Client: The target is a DUF4325 domain-containing protein from Gammaproteobacteria: MNTIKVYDLTGRNAISMQKGDKIYQILIENIMEKQKTILDFKDVSLFASPFFNAAIGHLLKDITIDELLIYMEPTNLNDTGKELLNLVISNALSFYSEKENKSE

The starting nanobody, numbered sequentially along its chain, is: QVQLQESGGGLVQAGGSLRLSCAASGSISDTDVVTWYRQAPGKQREWVATMKWADFILYASSVEGRFTLSRDNAKNTVYLQMNSLKPEDTAVYYCNLGRPGSRYWGQGTQVTVSS

Co-folded model of the target and the binder:
Amino acid sequence: MNTIKVYDLTGRNAISMQKGDKIYQILIENIMEKQKTILDFKDVSLFASPFFNAAIGHLLKDITIDELLIYMEPTNLNDTGKELLNLVISNALSFYSEKENKSE
Amino acid sequence: QVQLQESGGGLVQAGGSLRLSCAASGSISDTDVVTWYRQAPGKQREWVATMKWADFILYASSVEGRFTLSRDNAKNTVYLQMNSLKPEDTAVYYCNLGRPGSRYWGQGTQVTVSS
Repeated sequence: MNTIKVYDLTGRNAISMQKGDKIYQILIENIMEKQKTILDFKDVSLFASPFFNAAIGHLLKDITIDELLIYMEPTNLNDTGKELLNLVISNALSFYSEKENKSE
Repeated sequence: QVQLQESGGGLVQAGGSLRLSCAASGSISDTDVVTWYRQAPGKQREWVATMKWADFILYASSVEGRFTLSRDNAKNTVYLQMNSLKPEDTAVYYCNLGRPGSRYWGQGTQVTVSS
């Protein structure tokens, strides 16, 4: 089990695709190793869709929603961040289902 | 080791309701990931709904507003309430329970919605 302090990667504002890509790389590696990752959002106050899409939404191209939620847990995420994350996940599931990118 | 058993499927007319149950042989906790999938003949398995914790619940757009996912941890049971059923909801419905290192599947229960 791994804990990542998101503030150390983004500072107060988790808004950019580039910072999201850093989170993505950690998550995909840990998921492949069947290691749980806690994303600690303490002191991260502003969020934008490019960050969550790059970090988390992109994972749903290749892994299922149940696998994602088994191995990734957000903590200390404020209400706005929770709402945006849920929207990003829902949109990604619709997007990848519509493209039929998964064989199963 | 957890075994899952789905029940509550059957034949129902369009506009009707069914409640599916997924009984677990062991304890279910709020950190367990509970997911329903469905598969119609000749189609790929489709995600229906997922919950983790009491406040993280997502539904596929095709079922949102009509289906409700819930659980009773004291009874080790997960429920899928299906209202306003349509013929396109016809499928075998599968319950999935997920934990780090472990994913459990039920056998499936058939839901058939006649027009």

Consultant: All structures and binding effects here are inferred by computation rather than measured.

Client: The first step is T31E/F56Y. Binder T31 in CDR1 has no steady contact, while F56 in CDR2 packs on target L69, N86 and I89. What happens?

Consultant: Predicted binding is improved, making this the incumbent, the design that further edits build on. Y56 keeps a ring against target L69 and adds a hydrogen bond to N86. That probably explains the gain, though E31, still without a partner, isn't tested separately.

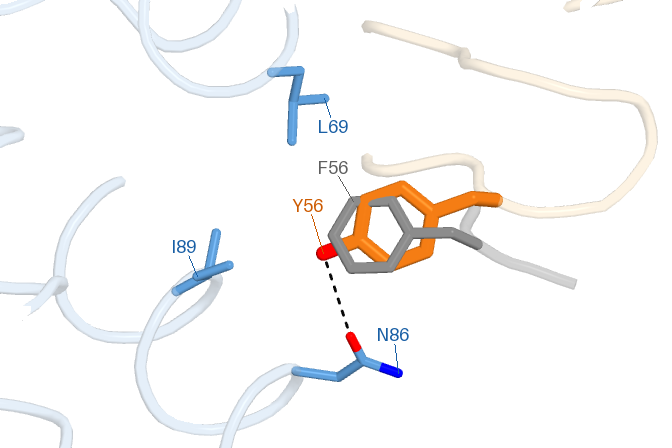
F56Y beside target L69, N86 and I89, with the old side chain gray, the new one orange and target residues blue. Dashes in these pictures mark polar contacts in a single prediction; the text counts only contacts that most of the models share.

Client: What about T35K/N96E? Binder T35 in CDR1 and N96 in CDR3 both just graze target D66.

Consultant: Predicted binding is sharply reduced, and no reliable pose emerges. A glutamate near the acidic target D66 may be repelled, but either edit could be responsible.

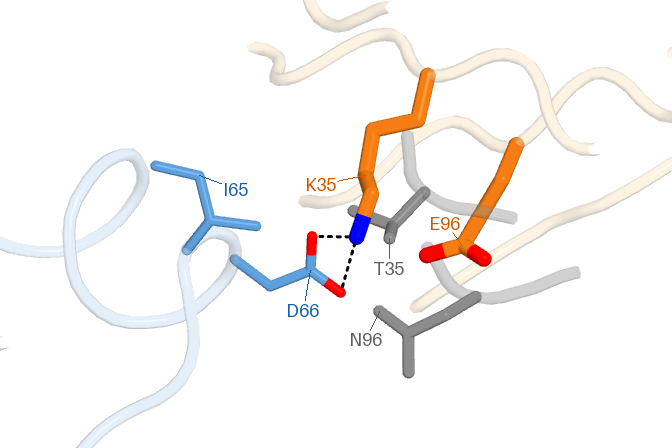
T35K/N96E near target I65 and D66.

Client: And V33I/T35K? Binder V33, in CDR1, rests on target D66, L69 and I70.

Consultant: This reduces predicted binding. I33 keeps those neighbors and K35 forms a salt bridge with target D66, but the pose shifts. Binder Y37 loses its hydrogen bond to that aspartate, and W47 and T50 leave target I65. The extra bulk may cost more than the charge pair earns.

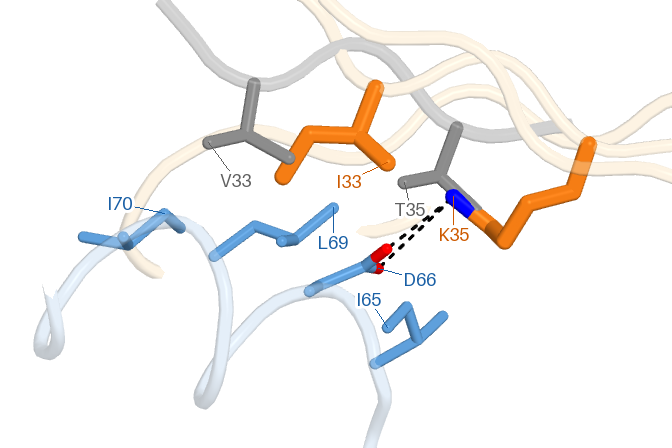
V33I/T35K with target I65, D66, L69 and I70.

Client: V33F/P100W puts rings at that valine and at a CDR3 proline lying against target I70. How does it fare?

Consultant: Predicted binding is greatly reduced, with no dependable pose to inspect. The rings may crowd the target's helical surface, and losing proline could loosen the loop.

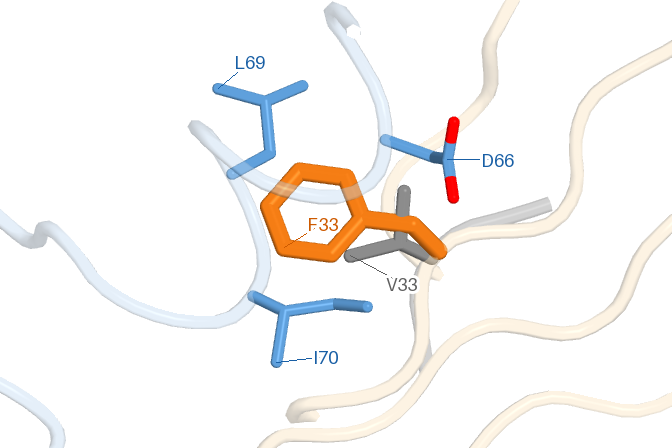
V33F laid onto the incumbent's pose, by target D66, L69 and I70.

Client: Next is V33L/Y56T. Both old residues touch target L69, and the tyrosine bonds to target N86.

Consultant: The result is much reduced predicted binding. L33 retains the valine's contacts, but T56 has no steady partner, and in the shifted pose binder R103 loses its salt bridge to target E67. Threonine is probably too short to replace the ring.

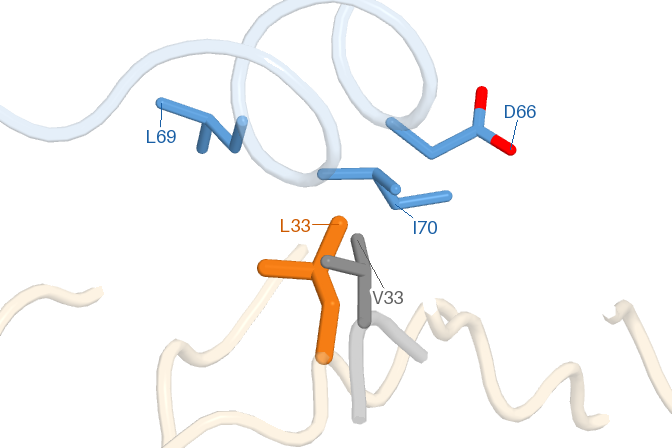
V33L against target D66, L69 and I70.

Client: What of V33Y/L58I/G98S? Besides the valine on target D66, L69 and I70, it changes CDR2's L58, on target I65, and CDR3's G98, which skims target I70.

Consultant: Predicted binding is strongly reduced. The binder moves: Y33 lands on target I65, L69 and I89, I58 on S90, L93 and S94, and S98 on D66 and L69. Binder W47 and T50 lose target I65, so the new contacts seem to displace a better fit.

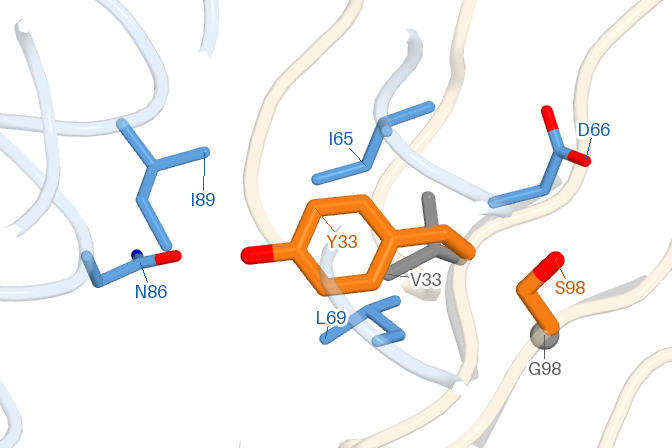
V33Y/G98S with the old binder laid onto the new pose, among target I65, D66, L69, N86 and I89.

Client: V33N/Y56I/G98N revisits that valine and glycine, plus the tyrosine on target L69 and N86. What follows?

Consultant: Predicted binding ends up heavily reduced. The pose shifts, with N33 bonding to the backbone of target L69, I56 moving to K82, and N98 meeting I70 as binder P100 leaves it. One new hydrogen bond apparently can't repay the lost packing and the tyrosine's bond.

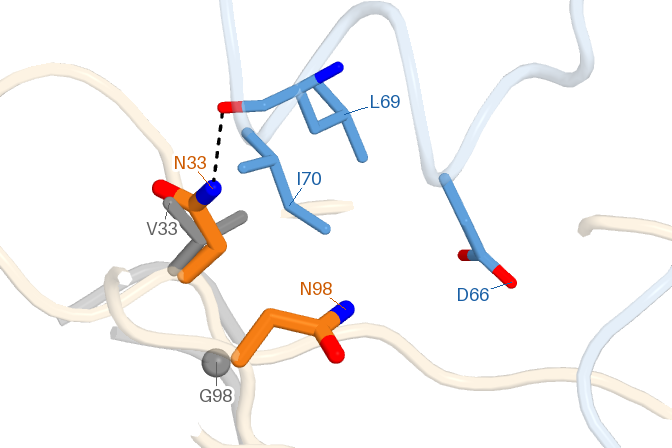
V33N/G98N with the old binder laid onto the new pose, near target D66, L69 and I70.

Client: Consider L58E/N96D/R103S. The leucine touches target I65, the asparagine grazes D66, and CDR3's R103 forms salt bridges with target D66 and E67 and leans on I70.

Consultant: There is a large reduction in predicted binding, and no credible pose. Adding two acids while removing an arginine plausibly suits this acidic, partly hydrophobic surface poorly.

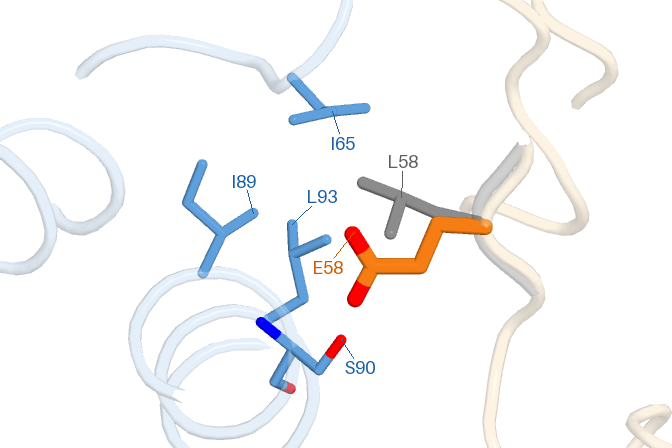
L58E laid onto the incumbent's pose, near target I65, I89, S90 and L93.

Client: How about L58G/G101S? The leucine sits on target I65, and the CDR3 glycine's backbone bonds to target Y71.

Consultant: These leave predicted binding greatly reduced. G58 has no steady contact, S101 only brushes target K34 and Y71, and binder Y56 loses its bond to target N86. Lost packing and lost hydrogen bonds probably both count.

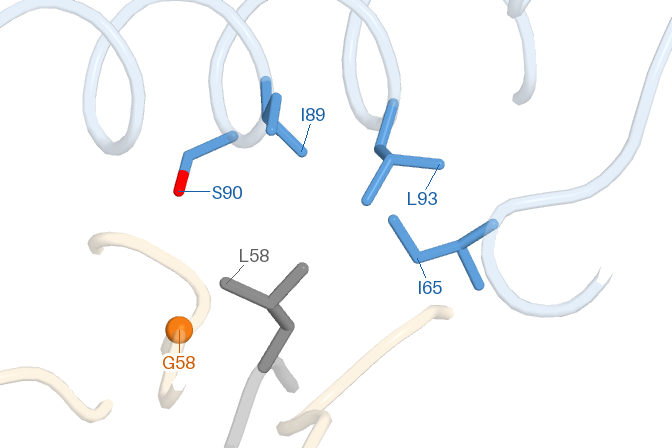
L58G with target I65, I89, S90 and L93.

Client: T50V/W53G changes two CDR2 residues, which touch target I65 and E73 respectively. What is the effect?

Consultant: Predicted binding is improved, and both edits enter the incumbent. V50 reaches target L69 as well as I65, G53 makes no steady contact, and binder Y37 gains packing on target D66. Valine may suit those hydrophobic neighbors, or shedding tryptophan may ease the loop's fit.

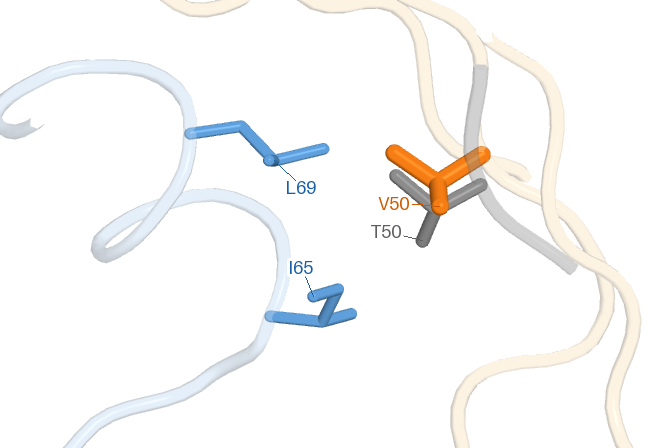
T50V beside target I65 and L69.

Client: Now V50T/A54S/I57K, all in CDR2. The valine lies on target I65 and L69, and the other two have no steady contact.

Consultant: Here predicted binding is reduced. T50 keeps both neighbors, while S54 and K57 stay free. Binder Y37 stops packing on target D66 and R103 leaves target I70, but the contacts don't reveal which edit is responsible.

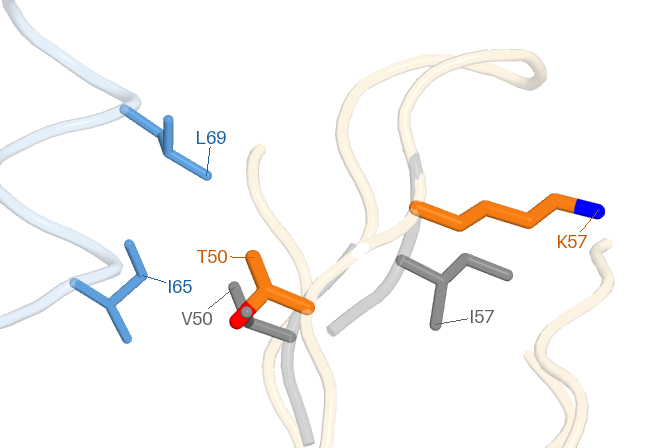
V50T/I57K with target I65 and L69.

Client: And T35A/R103N? The threonine grazes target D66, and the arginine pairs with target D66 and E67.

Consultant: Predicted binding is reduced by a wide margin. A35 has no steady contact, and N103 hardly reaches target D66. The likely cost is the salt bridges, which a short, neutral amide cannot make.

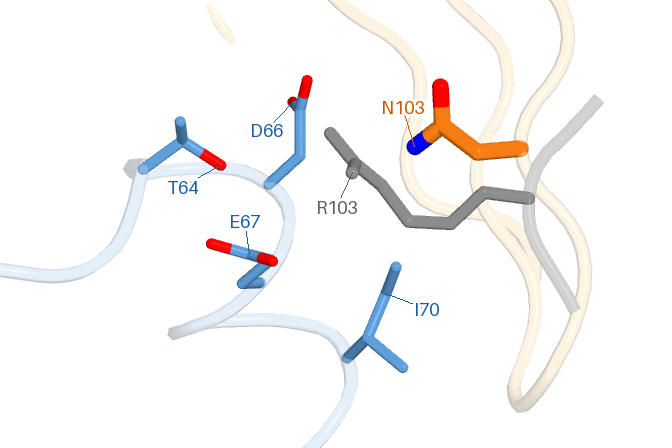
R103N near target T64, D66, E67 and I70.

Client: In K52I/N96S, the CDR2 lysine bonds to the backbone of target L69 but sits near the like-charged target K36. The asparagine grazes target D66. How does that balance out?

Consultant: It brings a steep reduction in predicted binding. I52 only brushes target L69, and S96 remains marginal. Isoleucine's side chain can't donate a hydrogen bond, which seems to matter more than relieving the repulsion.

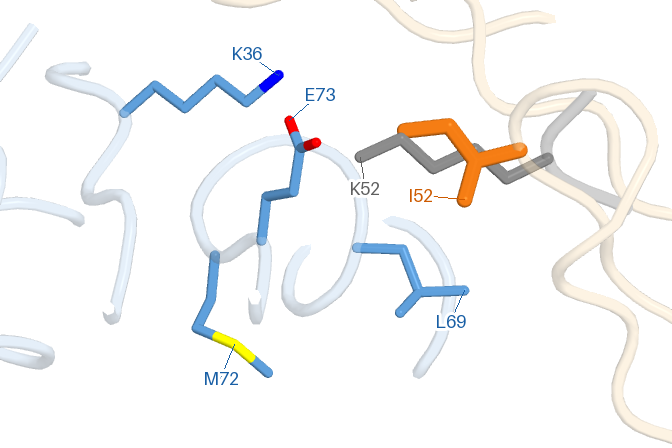
K52I among target K36, L69, M72 and E73.

Client: What about V50T/I57K/S102G? The valine touches target I65 and L69, while binder I57 and CDR3's S102 have no steady partners.

Consultant: This time predicted binding is improved, so the incumbent takes all three. T50 keeps target I65, and K57 and G102 stay free. The pose shifts, bringing binder T35 onto target I65, W47 onto S90 and L58 onto N86, while binder Y37 leaves target D66 and V33 leaves I70. The earlier V50T/I57K step had A54S instead of S102G, so glycine may help CDR3 settle, or S54 may have been harmful.

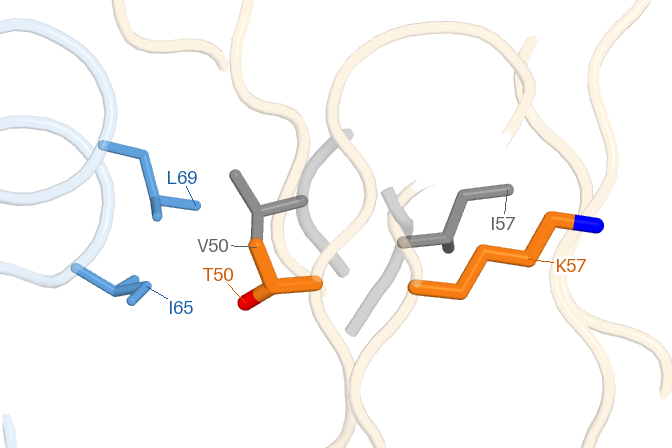
V50T/I57K next to target I65 and L69.

Client: Next comes T35M/N96H. The threonine now rests on target I65, and the asparagine still grazes target D66.

Consultant: Predicted binding is substantially reduced. M35 touches target I65 and D66, and H96 stays marginal. Binder T50, Y56 and R103 lose packing on target I65, N86 and D66 respectively, suggesting that the larger residues push their neighbors off.

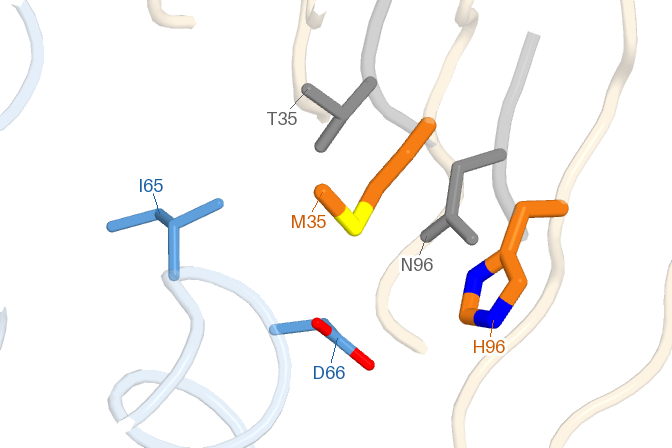
T35M/N96H by target I65 and D66.

Client: And V33I/Y56R/R103Y? The valine touches target D66 and L69, the tyrosine L69 and N86, and the arginine T64 and D66.

Consultant: Together they greatly reduce predicted binding. I33 keeps its neighbors, but R56 swings to target P74, and Y103 meets target D66 without a salt bridge. Giving up both the ring's site and the charge pair probably explains it.

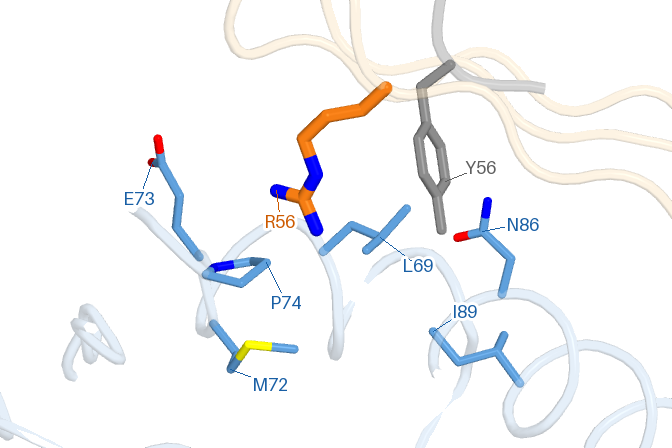
Y56R with target L69, M72, E73, P74, N86 and I89.

Client: What does Y56V/R99V do? The tyrosine holds target L69 and N86, while CDR3's R99 skims target I70.

Consultant: Predicted binding is reduced. V56 scarcely reaches target L69, and V99 stays peripheral. Binder E31 gains a salt bridge to target K36 but also nears the like-charged E73. Losing the tyrosine's packing and hydrogen bond is the likeliest cause.

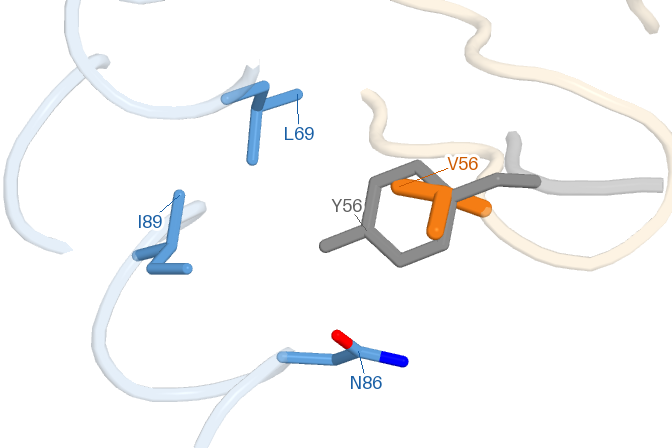
Y56V beside target L69, N86 and I89.

Client: Which design comes out best overall?

Consultant: The incumbent carrying T31E/W53G/F56Y/I57K/S102G, with position 50 back at threonine. Its interface is confidently modelled, and predicted binding is greatly improved over the start: QVQLQESGGGLVQAGGSLRLSCAASGSISDEDVVTWYRQAPGKQREWVATMKGADYKLYASSVEGRFTLSRDNAKNTVYLQMNSLKPEDTAVYYCNLGRPGGRYWGQGTQVTVSS

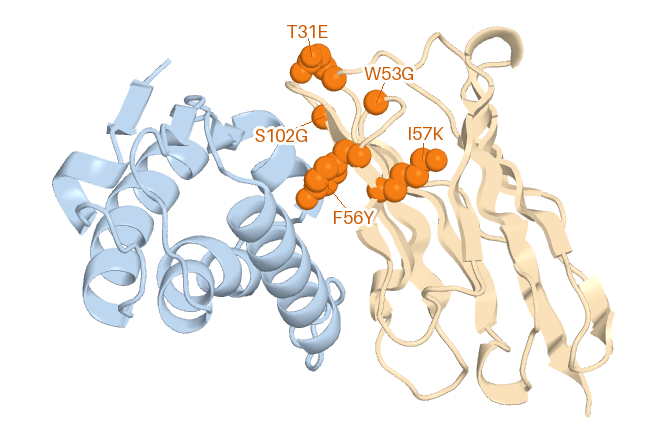
The final complex, with the target pale blue, the binder pale orange and side chains that differ from the start as orange spheres.

Client: So what does this target want from a binder?

Consultant: The predictions favor close packing on its helices, secured by a few polar anchors. Those are binder Y56, whose ring covers target L69 and whose hydroxyl can reach N86; K52, donating to the backbone of target L69; and R103, pairing with target D66.

Around them, compact side chains do best: binder V33 on target D66 and L69, T35 and threonine or valine at 50 on target I65, and P100 on target I70. Binder L58 covers target N86 and I89, while framework W47 covers target S90 and L93 and Q44 bonds to target N101.

The predictions disfavor extra bulk at binder 33 and 35, acids near target D66, replacing N96 or L58, and removing any anchor. Since edits always come in groups, these preferences are inferred from patterns rather than isolated effects.